The target is a single domain-containing protein from Drosophila.

Target sequence: MHLLILFKLIAYFTLGLQAAEWVGIYYNEKYPGKCVISSELILNEGASIKDPTHECRQIVCGSHGSTIFQSCGIISGLPTTCRFGSFINMDLPYPHCCERTIICS

Starting nanobody, numbered sequentially along the chain: QVQLVESGGGLVQAGGSLRLSCAASGSISSVLFYGWYRQAPGKQRELVAVITRSGSTAYADSVEGRSTISSDNAKNTVYLQLSSLKPEDTAVYYCNADARNAANYNYNDDYWGQGTQVTVSS

Backbone model:
């Protein structure tokens, strides 16, 4: 019983982990060499930071306002009796801040 | 170190199409996203399109609806399909990669190819 559950959980974790990432263009001609994410979040080209407005997300500023956002991804493959709980340590750098507890019934 | 080699440029008539290719090699596992840029004579380099490793894309306004960026991760190659070409699309097209800096995760390094010339005749 426990060994089969553990084997299924391991298989689900190895198959279902996907990082969520997306890209946008945050160019503002008044701020050359910057990614202007918001009035309070302006990055230098070449900078990577942890998003201060999110639990665990990295923002990477490339050339001409090109910007990638990387979050903890959607993990599929948990048994239907399990769900993700709290973040274990949100103060860690991305991606290490992504680890969460798993709660099974 | 990431190396980028563009190909597929050339002379094409207005209204035509071209597919540009960018072959990536070296430490490509560190690449976060790729981009295509262009520089016309006497102008500053401008962004055309960007793509993440998972396939998320964004396009500059000047080319939206006339270009498609895509990737073949098995071949480590990024493509830019240009269609409905106009003489104002004449430029050197550059491939770019932004990669995580292994020594300092607060920074990313960018890498550029040598460029490929696209010339659109009227």
């Amino acid at each position: 019983m426990h060994l089969l559950i553990l084997f299924k959980l391991i298989a689900y974790f190895t198959l279902g982990l996907q990082a969520a990432e997306w890209v946008g263009i945050y160019y503002n001609e008044k701020y050359p060499g910057k990614c202007v994410i918001s009035s309070e979040l302006i990055l230098n080209e070449g900078a990577s930071i942890k998003d201060p407005t999110h639990e665990c997300r990295q923002i990477v500023c490339g050339s001409h306002g090109s910007t990638i956002f990387q979050s903890c991804g959607i993990i599929s493959g948990l048994p239907t009796t399990c769900r993700f709980g709290s973040f274990i340590n949100m103060d860690l750098p991305y991606p290490h801040c992504c680890e969460r507890t798993i709660i099974c019934s | 170190q990431v190396q980028l080699v563009e190909s597929g440029g050339g002379l094409v008539q207005a209204g035509g199409s071209l597919r540009l290719s960018c072959a990536a090699s070296g430490s490509i596992s560190s690449v976060l996203f790729y981009g295509w840029y262009r520089q016309a004579p006497g102008k500053q380099r401008e962004l055309v399109a960007v793509i993440t490793r998972s396939g998320s894309t964004a396009y500059a306004d000047s080319v939206e609806g006339r270009s498609t960026i895509s990737s073949d991760n098995a071949k480590n190659t990024v493509y830019l399909q240009l269609s409905s070409l106009k003489p104002e699309d004449t430029a050197v097209y550059y491939c770019n990669a932004d990669a995580r800096n292994a020594a300092n995760y607060n920074y990313n390094d960018d890498y550029w190819g040598q460029g490929t010339q696209v010339t659109v005749s009227s």

All structures and effects on binding described here were computed rather than measured.

## Mutant 1

Leu32Ile + Asn108Gly altered two binder residues that rested against the target's Val60. Asn108, in CDR3, also hydrogen-bonded to target Gly46, Ser48 and Cys61. The predicted effect was strongly negative, and the starting nanobody remained the current lead. No reliable complex emerged. Glycine may have removed side-chain bonds and loosened the loop, although the CDR1 mutation could also have contributed.

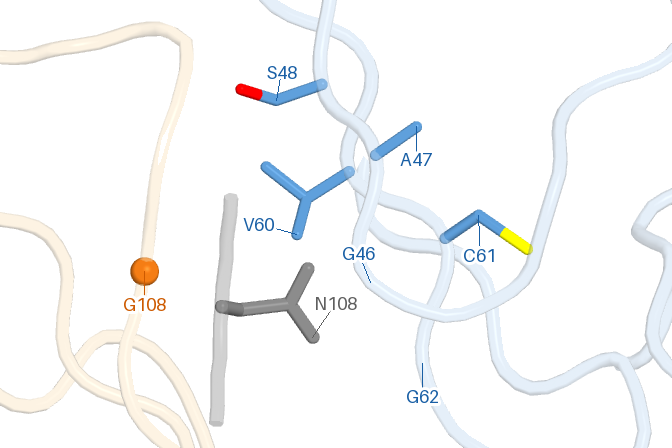
Asn108Gly near target Gly46, Ser48 and Cys61, with the old side chain in gray, the new residue in orange and the target in blue. The close-ups each come from a single predicted structure, whose polar contacts are dashed; the text goes by what most predictions agree on, which may be fewer bonds.

## Mutant 2

Leu32Tyr + Arg100Pro + Tyr107Asp replaced the leucine on target Val60 and two CDR3 residues that only grazed the target. The combination was predicted to diminish binding and was dropped. Tyr32 packed against target Val60 and Gln70 and hydrogen-bonded to Gln58, so the contacts did not explain the decline. Proline or aspartate may have disturbed the loop's preferred shape.

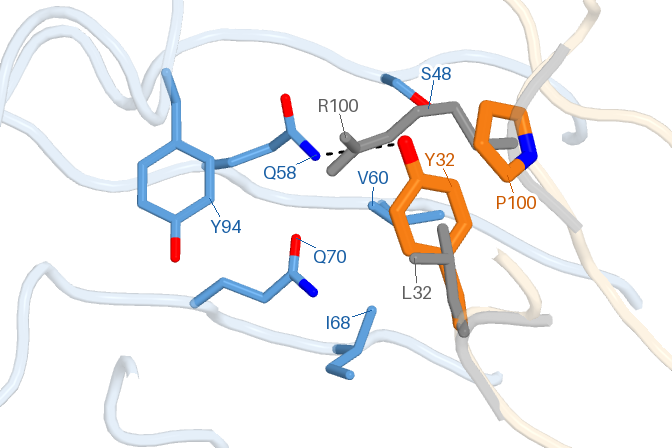
Leu32Tyr and Arg100Pro beside target Gln58, Val60 and Gln70.

## Mutant 3

Thr52Leu + Asn108Ser changed a CDR2 threonine lying against target Glu21, Val23 and Ile68, and shortened the hydrogen-bonding asparagine of CDR3. This mutant was expected to reduce affinity greatly, and its placement on the target was uncertain. Serine is polar but may lack the reach to make asparagine's bonds; its effect could not be separated from that of Leu52.

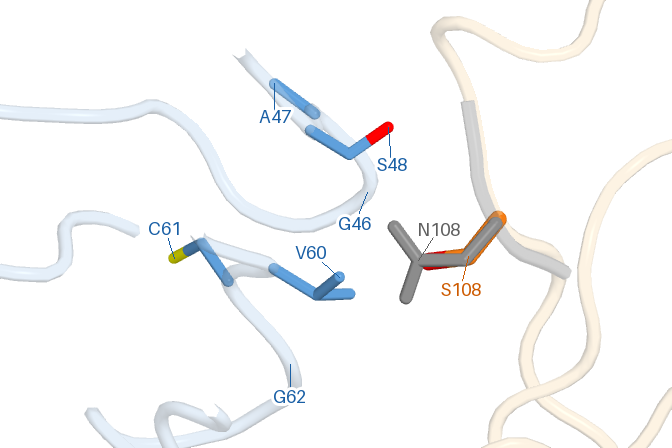
Asn108Ser with target Gly46, Ser48, Val60 and Cys61.

## Mutant 4

In Phe33Tyr + Tyr107Ala, the CDR1 ring that contacted target Ser66 and Ile68 gained a hydroxyl, while a CDR3 ring that brushed target Gly46 and Ser48 was removed. The pair was predicted to diminish binding sharply, and gave no dependable structure. Burying a hydroxyl without a partner is costly, which offered one explanation. Alternatively, Tyr107 may have supported its own loop.

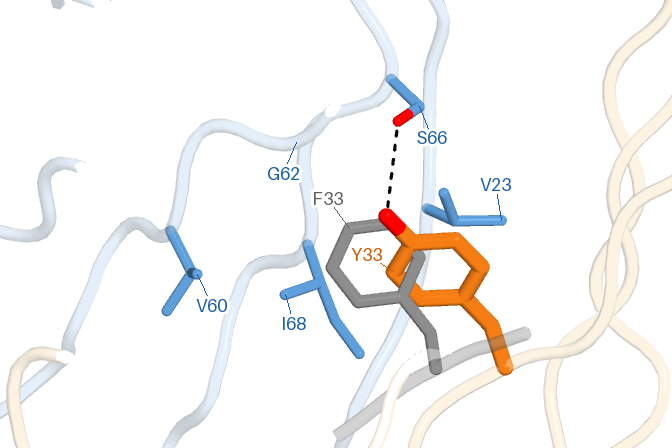
Phe33Tyr next to target Val23, Ser66 and Ile68.

## Mutant 5

Ser54Thr + Ala58Gly + Asn108Val combined another replacement of the CDR3 asparagine with two CDR2 mutations. Ser54 had hydrogen-bonded to target Glu21, and Ala58 had nestled against target Val23, Gly24 and Ile25. A large negative effect was predicted, with no trustworthy binding geometry. Valine's side chain cannot form hydrogen bonds and glycine lacks alanine's methyl group, so both loops may have lost their hold.

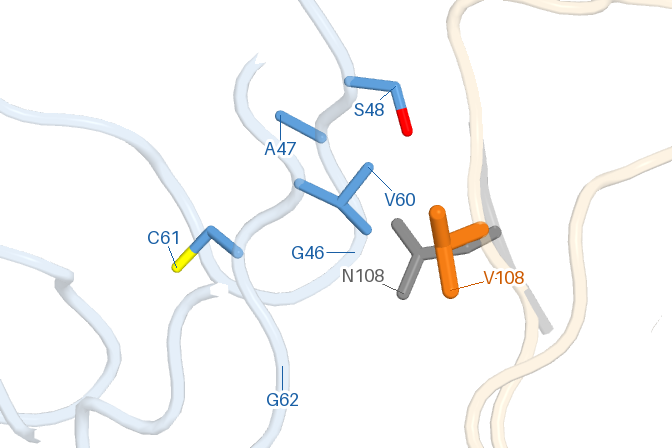
Asn108Val, overlaid on the earlier design's pose, near target Gly46, Ser48 and Val60.

## Mutant 6

Ser56Met + Arg100Asn + Asn106His replaced a serine bonded to the backbone of target Val23, an arginine skimming target Gln70, and an asparagine paired with the backbone of target Ser48. Predicted binding was essentially unchanged, and the current lead was kept. Met56 traded the hydrogen bond for packing on target Trp22. His106 preserved the Ser48 pairing, presumably because it required only main-chain atoms.

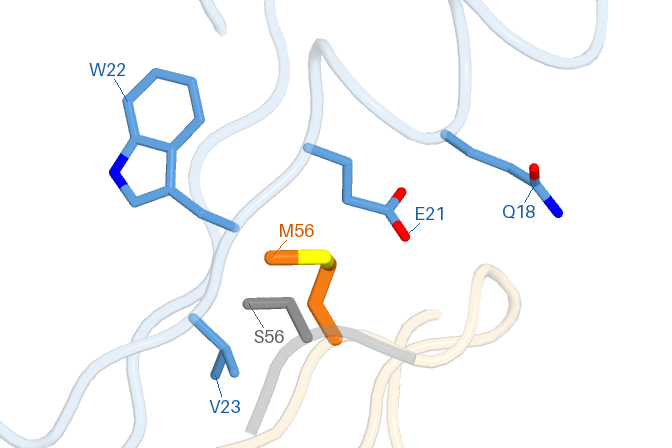
Ser56Met alongside target Glu21, Trp22 and Val23.

## Mutant 7

Phe33Val + Tyr105Phe shrank the side chain on target Ser66 and Ile68 and took the hydroxyl from a CDR3 residue at the edge of the interface. The predicted effect was negative. Val33 reached only target Ile68. Elsewhere, binder Arg45, Asn108 and Trp112 lost contacts with target His64, Cys61 and Ser63, respectively, suggesting that the nanobody sat differently, perhaps because valine filled the space poorly.

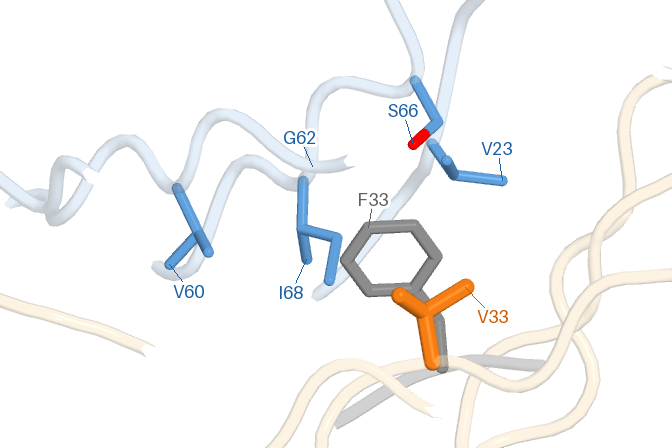
Phe33Val facing target Gly62, Ser66 and Ile68.

## Mutant 8

Phe33Met + Thr52Tyr + Tyr105Lys changed both binder residues that touched target Ile68, along with a tyrosine in faint contact with target Ser48 and Gln58. Together they were expected to reduce affinity severely. The complex could not be modelled with confidence. Tyrosine may have been too bulky for the threonine's site, but any of the three mutations could have been responsible.

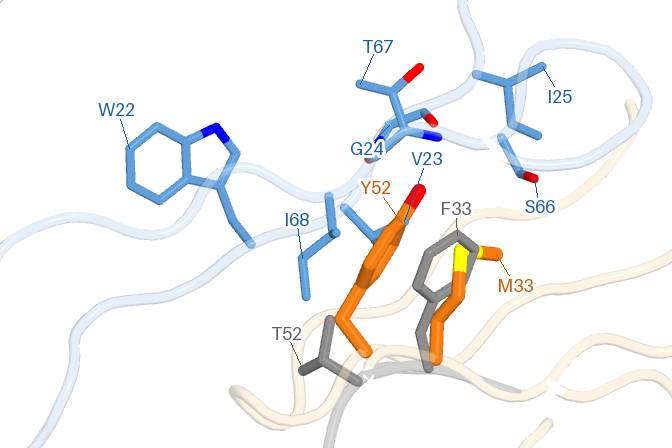
Thr52Tyr and Phe33Met, overlaid on the earlier design's pose, near target Val23, Ser66 and Ile68.

## Mutant 9

Ser56Thr + Asp110Ile replaced the serine bonded to target Val23 and a CDR3 aspartate lying close to the target's similarly charged Glu45. The pair was predicted to boost binding and became the current lead.

Thr56 packed against target Trp22, Ile110 met target Glu45 and Gly62, and binder Asn108 gained a bond to the backbone of target Ala47. Exchanging charge repulsion for packing was a plausible reason. Mutant 6 had made similar Trp22 and Ala47 contacts without benefit, which supported this reading, although Asp110Ile was never tested alone.

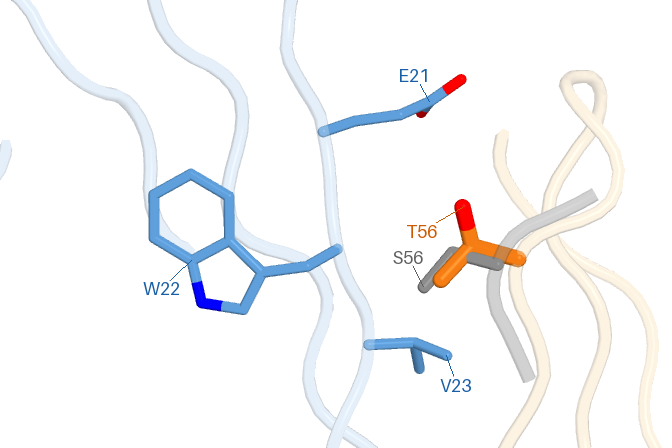
Ser56Thr beside target Glu21, Trp22 and Val23.

## Mutant 10

Phe33Leu + Thr52Ile, built on the new lead, revisited the ring on target Ser66 and Ile68 and the threonine on target Glu21, Val23 and Ile68. It was expected to reduce affinity and was set aside. Ile52 added contact with target Trp22, but Leu33 touched only target Ile68. Hydrogen bonds from binder Tyr37 to target Ser66 and from binder Ser54 to target Glu21 disappeared, perhaps outweighing the extra packing.

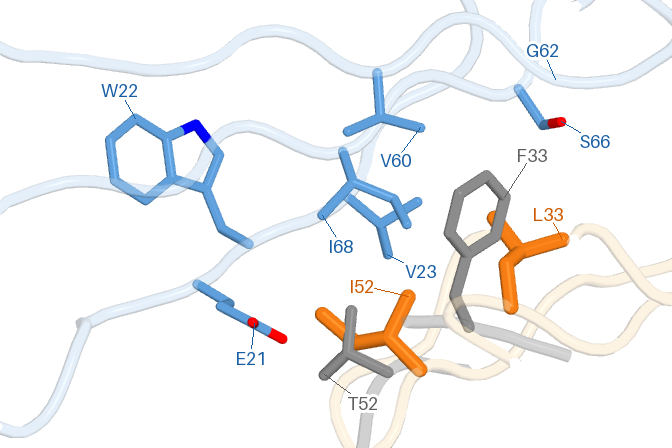
Thr52Ile and Phe33Leu among target Glu21, Trp22, Ser66 and Ile68.

## Mutant 11

Arg53Val + Asp98Lys + Asn108Ser changed the extensively bonded asparagine and two charged residues with marginal contacts: Arg53 near target Glu21, and Asp98 near target Cys61 to Ser63. The predicted effect was heavily negative, and no credible complex was obtained. Every mutant lacking Asn108 had fared this way, which suggested that it anchored CDR3, though other mutations always accompanied its loss.

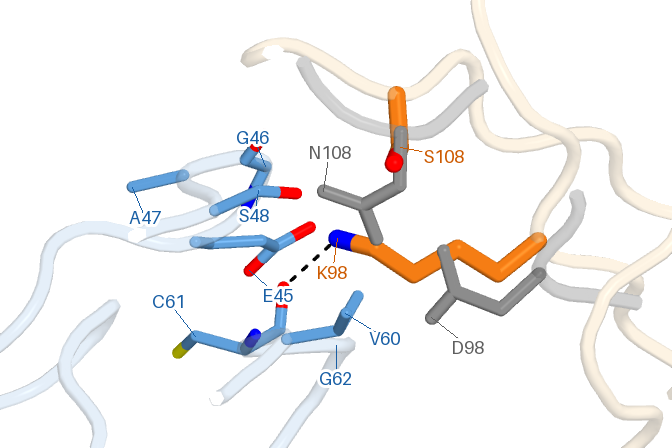
Asn108Ser and Asp98Lys near target Gly46, Ser48, Val60 and Gly62.

## Mutant 12

Thr52Ile + Thr56Ser + Asp98Leu replaced the threonine on target Glu21, Val23 and Ile68, restored serine beside target Trp22, and made the lightly engaged CDR3 aspartate hydrophobic. This set was expected to enhance affinity, and it became the current lead, retaining Ile110.

Ile52 extended to target Trp22, Ser56 recovered its bond to target Val23, and Leu98 covered target Val60 and Gly62. Binder Phe33 also reached target Gly62, and binder Asn108 added a bond to target Gly46. Binder Ser54 again lost its hold on target Glu21, but broader nonpolar packing may have compensated this time.

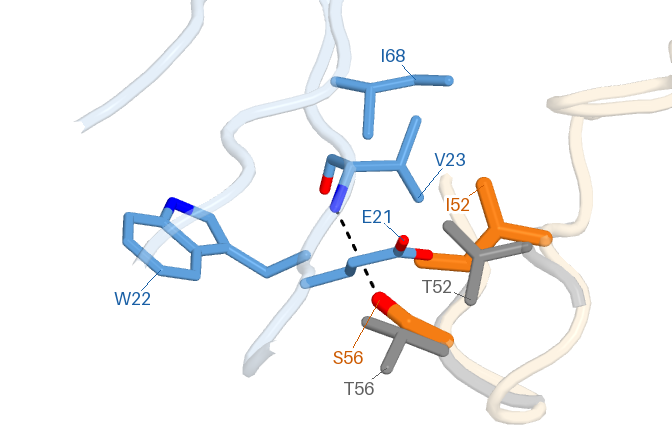
Thr52Ile and Thr56Ser with target Glu21, Trp22, Val23 and Ile68.

## Mutant 13

Ile28Thr + Phe33Leu lay entirely in CDR1. Ile28 had made no consistent target contact, whereas Phe33 touched target Gly62, Ser66 and Ile68. The predicted effect was positive, and both mutations passed into the current lead.

Thr28 stayed clear of the target, Leu33 touched only target Ile68, and binder Leu32 left target Val60. In return, binder Leu47 packed on target Ser66, while binder Ser54 and Asn96 bonded to target Glu21 and Ser63, respectively. The interface appeared to have resettled. Leu33 and Ile52 had also occurred together in mutant 10, so their value probably depended on the residues at binder positions 28, 56 or 98.

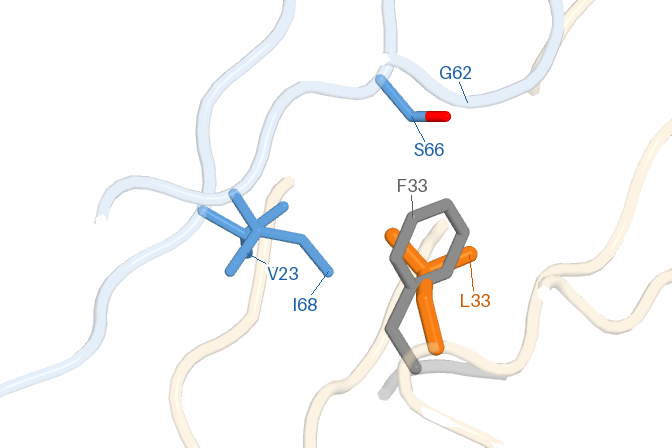
Phe33Leu near target Gly62, Ser66 and Ile68.

## Mutant 14

Asn96Ser + Tyr105Phe + Ile110Val trimmed three CDR3 side chains, which had respectively bonded to target Ser63, grazed target Ser48 and leaned on target Glu45. The predicted effect was neutral, and the mutations were not kept. Ser96 lost the hydrogen bond, while Phe105 and Val110 maintained their predecessors' contacts. That bond therefore seemed dispensable, and valine seemed adequate at position 110.

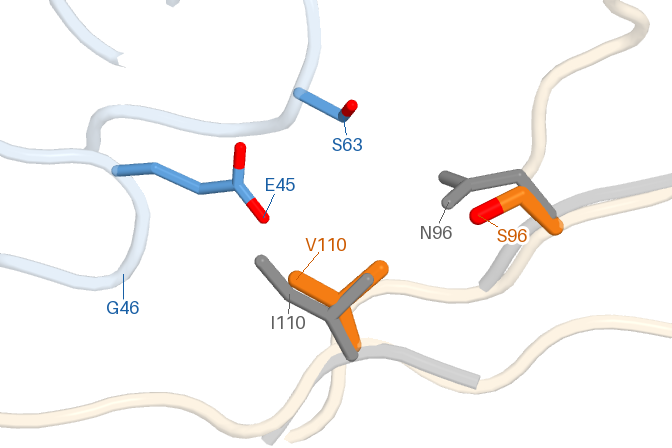
Ile110Val and Asn96Ser with target Glu45, Gly46 and Ser63.

## Mutant 15

Ser54Lys + Asn106His changed two residues that hydrogen-bonded to the target backbone, at Glu21 and Ser48. Expected affinity stayed about level, leaving the current lead in place. Lys54 bonded instead to the backbone of target Ala19, apparently an even exchange, and His106 once more held the main-chain pairing.

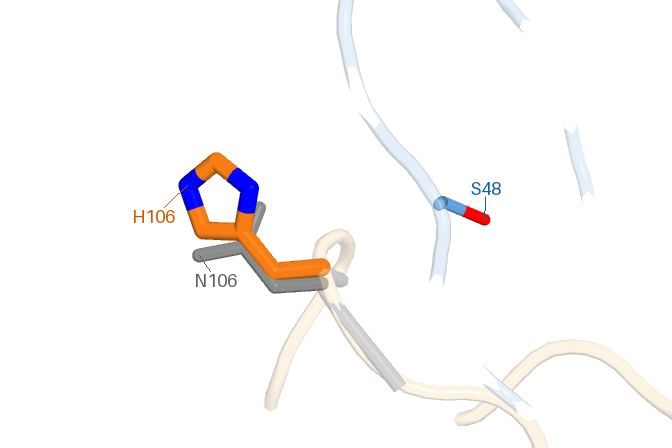
Asn106His opposite target Ser48.

## Mutant 16

Leu33Phe + Ser54Arg + Thr57Gly returned the ring to the site on target Ile68, replaced the serine bonded to target Glu21, and removed a side chain at the fringe of target Val23. The mutant was predicted to diminish binding and was discarded. Phe33 contacted target Val23, Ser66, Thr67 and Ile68, and packing on target Val60 returned. However, Arg54 made no hydrogen bond to the target, binder Ile52 and Ser56 lost target Trp22, and binder Leu47 lost target His64. A looser CDR2 may have cost more than the added packing supplied.

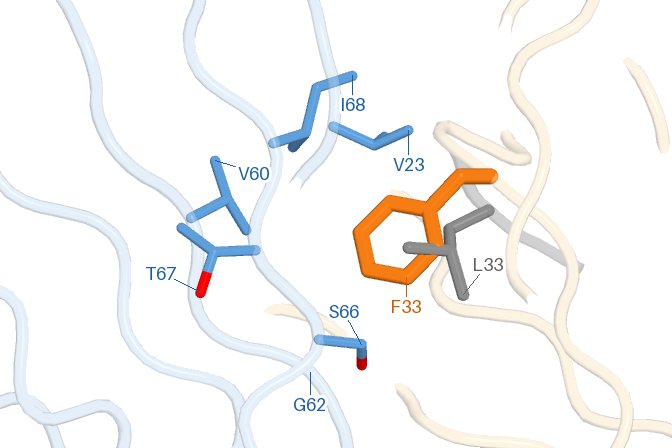
Leu33Phe among target Val23, Ser66, Thr67 and Ile68.

## The design and its interface

Mutant 13 was the best design overall and was predicted to bind far better than the starting nanobody. It carried Ile28Thr + Phe33Leu + Thr52Ile + Asp98Leu + Asp110Ile, and its interface was modelled with confidence.

Final sequence: QVQLVESGGGLVQAGGSLRLSCAASGSTSSVLLYGWYRQAPGKQRELVAVIIRSGSTAYADSVEGRSTISSDNAKNTVYLQLSSLKPEDTAVYYCNALARNAANYNYNDIYWGQGTQVTVSS

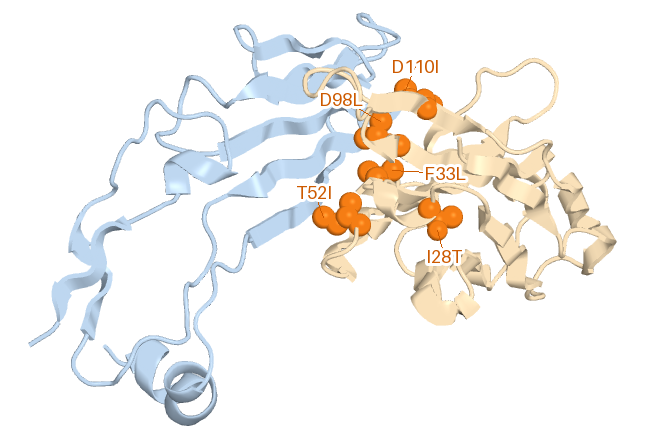
The whole final complex, with the target in pale blue, the binder in pale orange and side chains that differ from the start as orange spheres.

The predictions favored a CDR3 that combined a polar anchor with nonpolar neighbors. Asn108 bonded to target Gly46 and Ser48, while position 106 paired through its backbone and accepted asparagine or histidine. The better designs replaced two aspartates, placing leucine at 98 against target Gly62 and isoleucine or valine at 110 beside target Glu45.

Along the target strand from Glu21 to Ile25, the favored CDR2 had isoleucine at 52, alanine at 58, and hydrogen-bonding side chains at 54 (serine or lysine) and 56 (serine, with some latitude). Position 33 called for a hydrophobic residue on target Ile68, with leucine preferred only in the later background. Framework residues Tyr37, Leu47 and Trp112, never mutated, completed the interface around target Ser63, His64 and Ser66.

The predictions argued most consistently against replacing binder Asn108. They also suggested avoiding a negative charge beside target Glu45 and, more tentatively, tyrosine at binder position 33 or 52, valine or methionine at 33, glycine at 57 or 58, and the loss of Tyr107. Because every mutant combined several mutations, each preference applied most securely in the background where it was seen.